# Mutations in a nanobody designed against a Clostridiaceae DUF4362 domain-containing protein

Target sequence: MNNEKPHEYLALRDTGYMTINSVIDSSGIVDNDIPIRDFFENIDLNYPSKIIIEKYTLEGEPSFKIIEFNGKKIKYIYDLSKTIDKTIKTYKGNNYKIRHESNSIYYDLYNNNKFVINMIYYQIKKI

Starting nanobody sequence: QVQLVETGGGLVQAGGSLRLSCAASGRTFSIFNIAWFRQAPGTEREFVALIKKDGSTNYADSVKGRFVISRDNDKNMAYLQMNSLKSEDTAIYYCGAIRSRLGGNSDSDELYTYWGQGTQVTVSS

Folding the sequences together gives this model.
């Protein structure tokens, strides 16, 4: 059985080394979205980078969203292999867009100005 | 992440001028819209001026014609030239940065993710 947890790796920030763990809870809330923001800022600055985001289902099952930027293309891997679905899905594109809806942020994958899939969403912690 | 530091505040007589600077470190300004906000004691933080990534600008009505916002991405600097200062301009001035891709209401401080610690401007009457 080849059932390996994806290795955590976050994009490096200009200001120092970051922990590569990013977790979105079952309610879709993050305490600290710095790793997510840093990764997408790297794309805008044309810096190759990778982020691994762990999100738990309501039943407590881990899922992984792995996003890689190689300097030109974005590869998104949605790893549900440790959930009831038992699947791994891969998507490719060359750009992304950010949507802000009420208290939620969405990062959507695009390829040649065509929507491919929403990669990440989470809620901004309300003050 | 980007860190922001404001400088250039101080005491100035009414009718005078000051130039505020906002220096960025950690990341280049080139991916951000930059804004100045201000806050007097006992009041809410108030929008002053915005310069977008593409160079377009917006100003609060209270400062139009008196204040000029600009940016220099090569130096990671943004500036607020404040002319014809009034006592009502007395406040702590904050530089804020928001991802240009984020969009949203740029005159609202809710979506700005990076802030400096502020610089005091005091206009004597």
């Amino acid at each position: 059985m080849n059932n390996e947890k994806p290795h955590e790796y976050l994009a490096l920030r200009d200001t120092g080394y970051m922990t590569i763990n990013s977790v979105i809870d079952s309610s879709g809330i993050v305490d600290n979205d710095i790793p997510i923001r840093d990764f997408f800022e790297n794309i805008d600055l044309n810096y190759p980078s990778k982020i691994i985001i762990e999100k738990y289902t309501l039943e407590g099952e881990p899922s992984f969203k792995i996003i890689e930027f190689n300097g030109k293309k974005i590869k998104y891997i949605y790893d549900l292999s440790k959930t009831i679905d038992k699947t791994i899905k891969t998507y490719k594109g060359n750009n992304y867009k950010i949507r802000h809806e009420s208290n939620s942020i969405y990062y959507d994958l695009y390829n040649n100005n065509k929507f491919v899939i929403n990669m990440i969403y989470y809620q901004i912690k309300k003050i | 992440q980007v860190q922001l530091v404001e400088t250039g505040g101080g005491l100035v007589q009414a009718g005078g001028s000051l130039r505020l600077s906002c220096a960025a470190s950690g990341r280049t300004f080139s991916i951000f819209n930059i804004a100045w906000f201000r806050q007097a004691p006992g009041t809410e933080r108030e929008f002053v001026a915005l310069i977008k990534k593409d160079g377009s600008t917006n100003y609060a009505d209270s400062v139009k014609g008196r204040f000029v916002i600009s940016r220099d991405n090569d130096k990671n600097m943004a500036y607020l030239q404040m002319n014809s200062l009034k006592s009502e301009d007395t406040a702590i001035y904050y530089c804020g940065a928001i991802r240009s891709r984020l969009g949203g209401n740029s005159d609202s401080d809710e979506l700005y993710t990076y802030w400096g610690q502020g610089t005091q401007v005091t206009v004597s009457s």

The site spans a helical patch of the target, including Arg37, Asp38, Glu41, Asn42, Asp44 and Leu45, and a strand running from Asn95 to His100. The nanobody's CDR1 meets the helical patch, while its CDR3 reaches both. Numbering is sequential along each chain and follows no antibody scheme.

All structures and effects described here are computed predictions, untested by experiment. Each mutant is compared with its parent, the best design up to that point.

## Arg27His + Leu102Ile

In CDR1, Arg27 forms a salt bridge with target Glu41, hydrogen bonds to Asn42 and the Asp38 backbone, and lies against Leu45. In CDR3, Leu102 rests on target Ile98. With both replaced, the predicted complex is much less stable, and no reliable pose emerges. Histidine is shorter than arginine and mostly neutral, so it may be unable to keep that polar network.

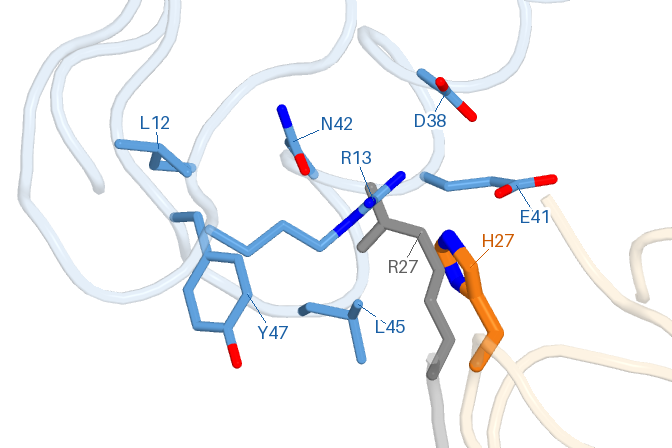
Arg27His near target Asp38, Glu41, Asn42 and Leu45, with the old side chain gray, the new one orange and target residues blue. These views use one predicted model apiece and draw its polar contacts as dashes; the text counts only contacts that most of the models share.

## Gly103Val + Ser108Asn + Thr113Asp

Of these CDR3 residues, only Thr113 touches the target steadily, at Arg37. The predicted result is improved binding, and this mutant becomes the parent.

Val103 lies against target Lys97, and both it and Arg101 make backbone hydrogen bonds with target Ile98. Valine favors extended backbones and may help the loop pair with the strand. Asp113 keeps the Arg37 contact, Asn108 stays uninvolved, and a few contacts with the helical patch lapse. No single mutation can be credited.

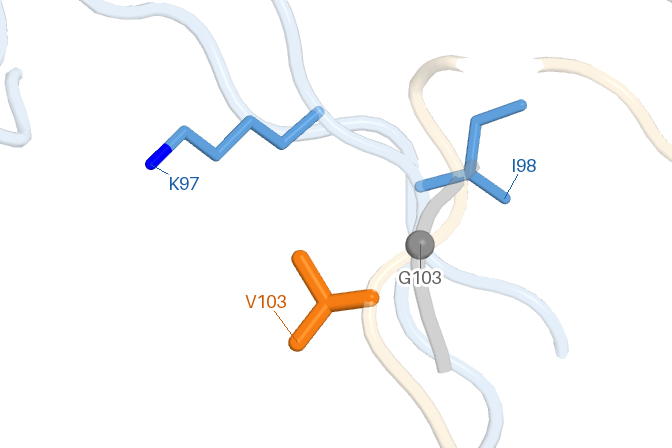
Gly103Val beside target Lys97 and Ile98, with the old binder laid onto the new pose.

## Leu102Arg + Leu111Ile

Both leucines touch target His100, and Leu102 also covers Ile98. Where these mutations are made, predicted affinity falls steeply, leaving the binder's placement uncertain. A charge on this nonpolar contact, or the altered branching at 111, could be responsible.

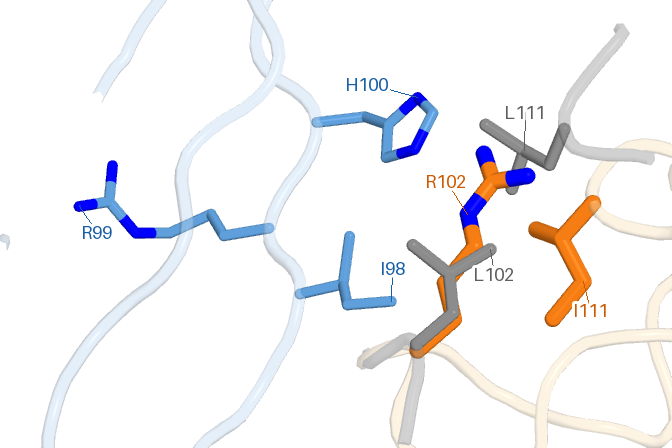
Leu102Arg and Leu111Ile near target Ile98 and His100.

## Arg27His + Arg101Met

Arg27 pairs with target Glu41. Besides its backbone bond, Arg101 forms a salt bridge with target Asp44, hydrogen bonds to Asn95 and lies on Tyr96. Owing to these mutations, the modelled complex weakens severely and has no dependable geometry. Removing two positive charges from an acidic patch is a plausible cause.

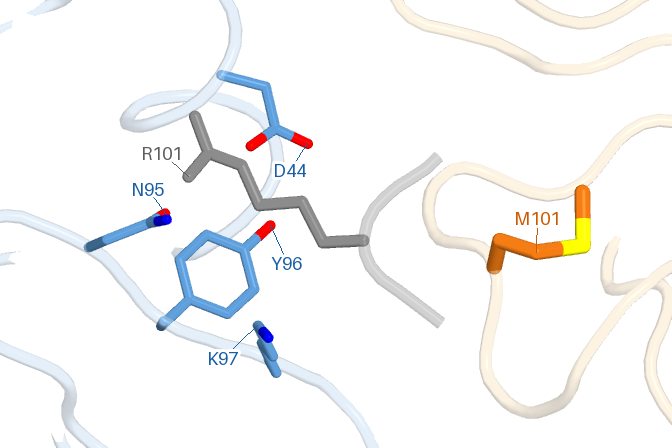
Arg101Met near target Asp44, Asn95 and Tyr96, with the mutant laid onto the parent's pose.

## Arg99Thr + Arg101Lys

The binder's Arg99 touches target Arg37, Ile98 and Tyr107, hydrogen bonding to the last, while Arg101 pairs with Asp44. This form is predicted to perform better than the parent and replaces it.

Lys101 preserves the interactions of the arginine, as suits another long, positive side chain. Thr99 retains only the Ile98 contact, so the contacts do not explain the gain.

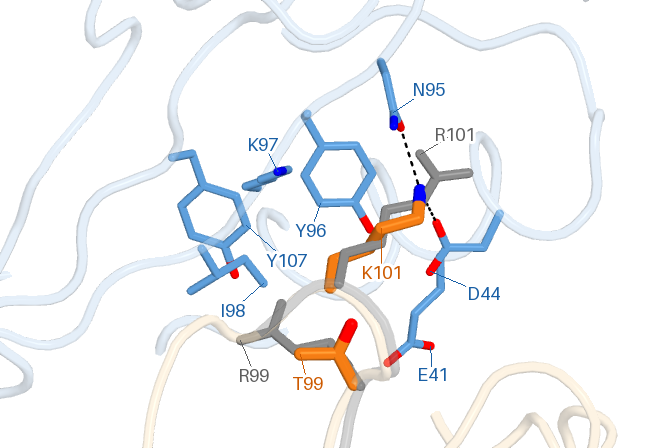
Arg101Lys and Arg99Thr near target Asp44, Asn95, Tyr96, Ile98 and Tyr107.

## Ile31Tyr + Phe32Tyr + Tyr114Arg

In CDR1, Ile31 sits against target Glu41, Asp44 and Leu45, and Phe32 against Glu41. In CDR3, Tyr114 hydrogen bonds to target Arg37 and Glu41. Given these mutations, the complex is expected to be far less stable, and its arrangement is unresolved. A ring may crowd position 31, and Arg114 could repel target Arg37.

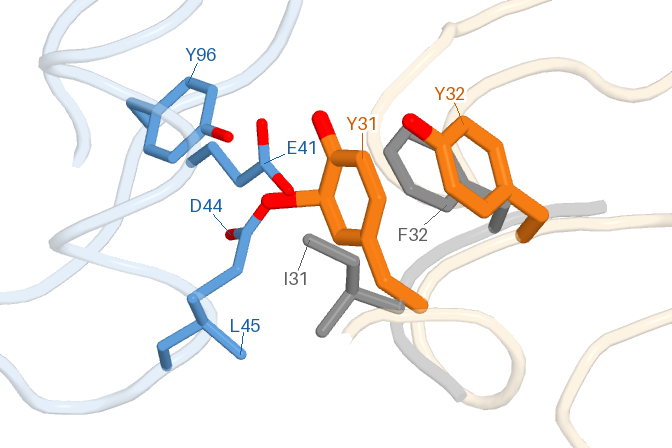
Ile31Tyr and Phe32Tyr near target Glu41, Asp44 and Leu45.

## Arg27Ser + Leu102Gly

Arg27 spans target Asp38 to Leu45, and Leu102 covers Ile98 and His100. The prediction is much poorer binding, without a trustworthy pose. Both replacements are probably too small to reach the former partners.

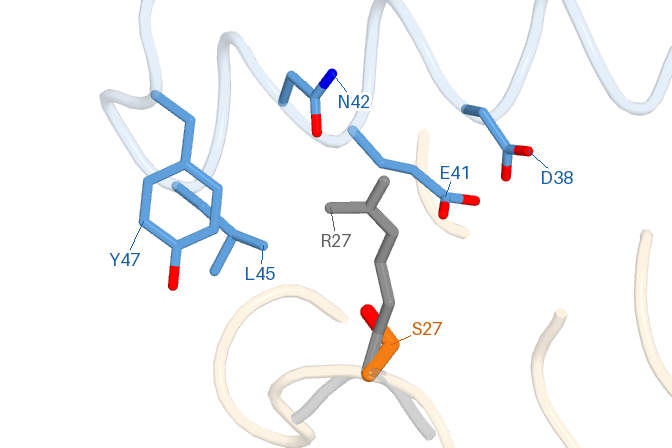
Arg27Ser near target Asp38, Glu41 and Asn42, with the mutant laid onto the parent's pose.

## Arg27Tyr + Asp113Glu

Arg27 engages target Glu41 and Asn42, while Asp113 lies against Arg37. With these mutations, computed affinity drops sharply and the binder finds no definite position. Tyrosine supplies bulk and a hydrogen bond donor but no charge, which may matter beside Glu41.

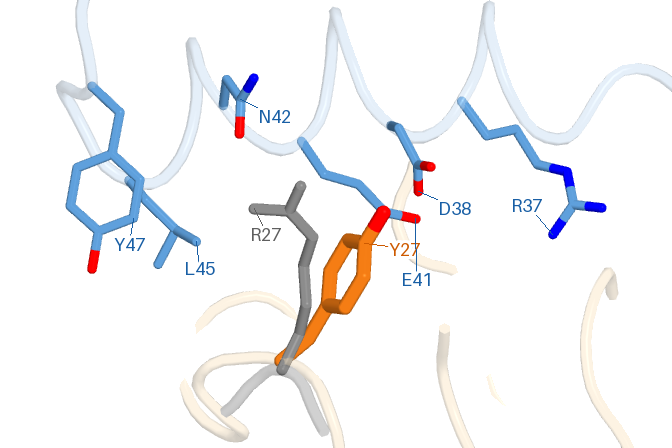
Arg27Tyr near target Asp38, Glu41 and Asn42, with the mutant laid onto the parent's pose.

## Phe32Ile + Lys101Asp + Leu111Tyr

Phe32 touches target Glu41, Lys101 pairs with Asp44, and Leu111 touches His100. The three mutations greatly weaken the predicted complex, whose structure is left in doubt. Asp101 would set a negative charge against target Asp44, the most evident liability.

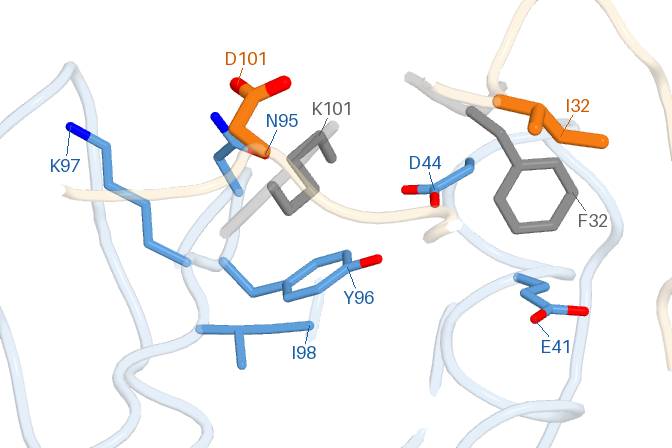
Lys101Asp and Phe32Ile near target Glu41, Asp44 and Tyr96, with the mutant laid onto the parent's pose.

## Ile31Phe + Tyr114Phe

Ile31 rests on the helical patch, and Tyr114 bonds to target Arg37 and Glu41. This form is predicted to perform far worse than the parent, with no credible binding mode. Phe114 lacks the hydroxyl for such hydrogen bonds, and Phe31 may be too bulky.

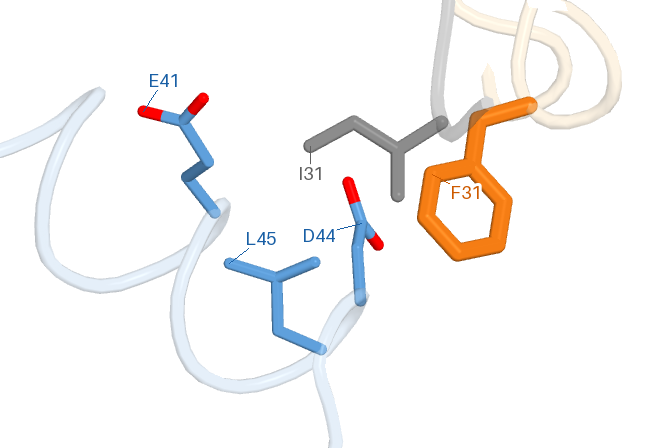
Ile31Phe near target Glu41, Asp44 and Leu45.

## Arg27Gly + Lys101Tyr + Val103Tyr

Arg27 and Lys101 pair with target Glu41 and Asp44 respectively, and Val103 lies along the strand. If the binder acquires these mutations, the modelled complex is much less stable and cannot be placed reliably. Losing both salt bridges could suffice, obscuring any effect of Tyr103.

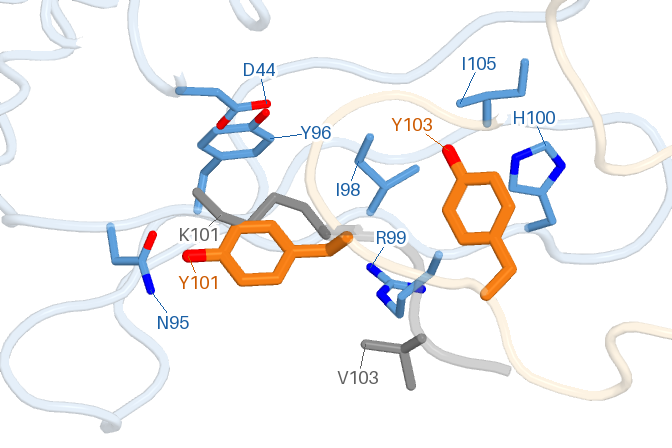
Lys101Tyr and Val103Tyr near target Asp44, Tyr96, Ile98 and His100, with the mutant laid onto the parent's pose.

## Arg27Lys + Tyr114Phe

Arg27 and Tyr114 share target Glu41 as a partner. The computed outcome is far poorer binding and an unsettled pose. Lysine keeps the charge but lacks arginine's broad array of hydrogen bond donors, though the missing hydroxyl at 114 could equally be the cause.

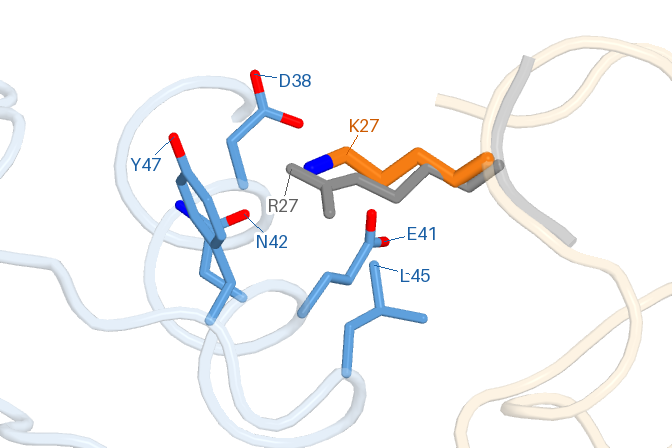
Arg27Lys near target Asp38, Glu41 and Asn42.

## Thr28Val + Lys101Met + Leu102His

Thr28 only grazes target Leu45, whereas Lys101 and Leu102 contact Asp44 and the strand. Where all three change, predicted affinity plunges and no clear pose remains. Methionine approximates the length of lysine without its charge, and histidine may be too polar for target Ile98.

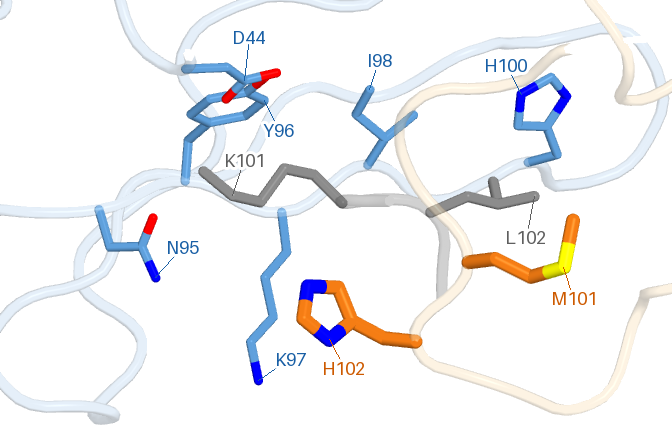
Lys101Met and Leu102His near target Asp44, Ile98 and His100, with the mutant laid onto the parent's pose.

## Lys101Ser + Leu102Gly + Asp113Glu

These residues meet target Asp44, Ile98 and Arg37 respectively. On their replacement, the modelled complex weakens drastically, with no well-defined interface. Shortening two neighboring side chains probably strips CDR3 of much of its hold.

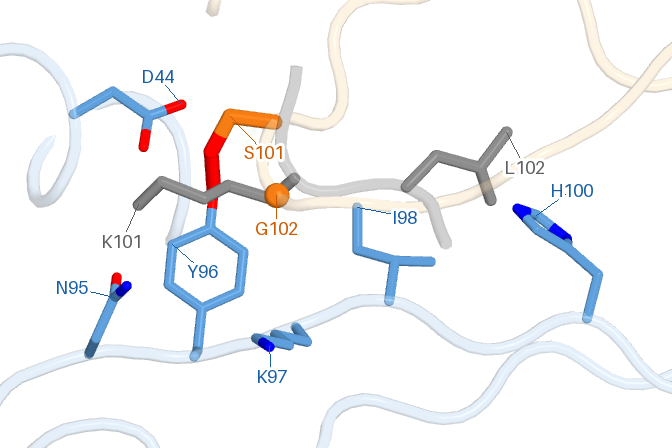
Lys101Ser and Leu102Gly near target Asp44, Tyr96, Ile98 and His100.

## Ile31Tyr + Tyr114Arg

Ile31 and Tyr114 both contact the helical patch, including target Glu41. This form is expected to perform far worse than the parent, and its orientation is uncertain. The earlier triple mutant therefore did not need Phe32Tyr for its predicted loss.

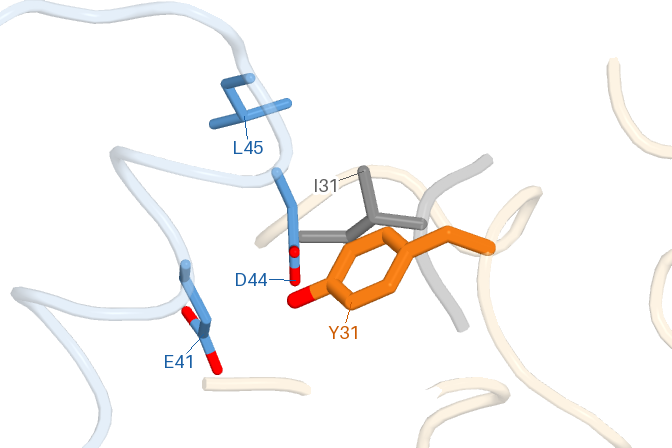
Ile31Tyr near target Glu41, Asp44 and Leu45.

## Ile31His + Asp113Glu

Ile31 touches target Glu41, Asp44 and Leu45, and Asp113 touches Arg37. Assuming both mutations, the predicted complex is much less stable.

His31 hydrogen bonds to the target's Asp44 backbone but leaves Glu41 and Leu45. Glu113 forms a salt bridge with target Arg37, while Phe32 and Tyr114 stop packing against Glu41 and Arg37 respectively. The new polar bonds apparently do not repay the lost packing.

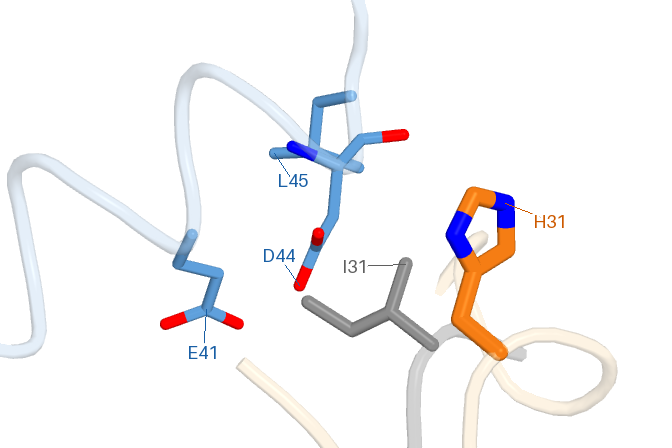
Ile31His near target Glu41, Asp44 and Leu45.

## Phe32Tyr + Thr99Arg

Phe32 lies against target Glu41, and Thr99 against Ile98. The predicted result is improved binding, and both mutations are kept.

Tyr32 hydrogen bonds to target Arg37 and Glu41. The restored Arg99 regains its hydrogen bond to target Tyr107, at the price of a like charge near Arg37. Asp113 now forms a salt bridge with Arg37, while Arg27 loses its packing on Glu41 and Leu45. Because an earlier gain accompanied removal of Arg99, the new hydroxyl is a tempting explanation, but it is not isolated.

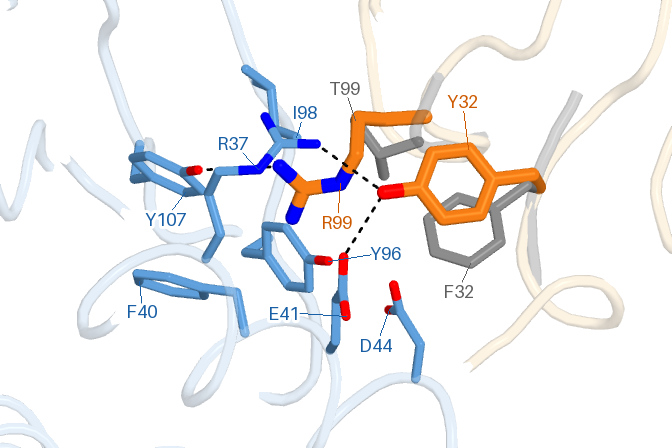
Thr99Arg and Phe32Tyr near target Arg37, Glu41, Ile98 and Tyr107.

## The resulting design

The best design carries Phe32Tyr + Arg101Lys + Gly103Val + Ser108Asn + Thr113Asp. It is predicted to bind far better than the start, with moderate confidence in the modelled interface.

Final sequence: QVQLVETGGGLVQAGGSLRLSCAASGRTFSIYNIAWFRQAPGTEREFVALIKKDGSTNYADSVKGRFVISRDNDKNMAYLQMNSLKSEDTAIYYCGAIRSKLVGNSDNDELYDYWGQGTQVTVSS

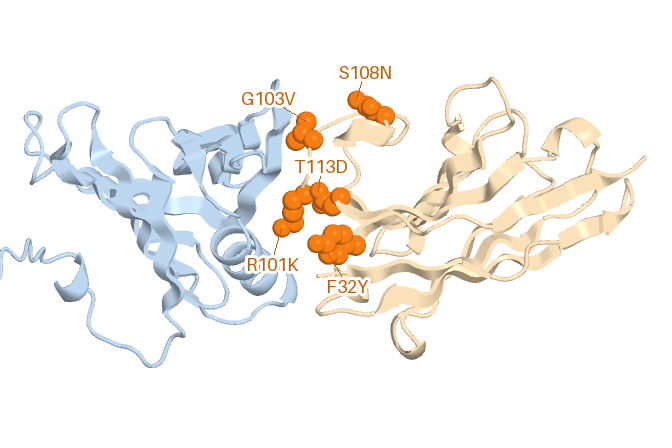
The final complex, with the target pale blue, the binder pale orange and side chains that differ from the start as orange spheres.

## What the target favors

Along the strand, the predictions favor a CDR3 that pairs its backbone with target Ile98. They favor lysine or arginine at binder position 101 for target Asp44, valine at 103 against Lys97, and leucines at 102 and 111 for Ile98 and His100. On the helical patch, they favor the binder's Arg27 near target Asn42, a compact aliphatic residue at 31, tyrosine at 32 for Arg37 and Glu41, and aspartate at 113 for Arg37. Binder position 99 accommodates arginine or threonine.

The changes to avoid are loss of positive charge at 101, rings at 31, glutamate at 113, and replacement of Arg27, Leu102, Leu111 or Tyr114. Each accompanies large predicted losses, but always alongside other mutations, so the individual costs remain inferences.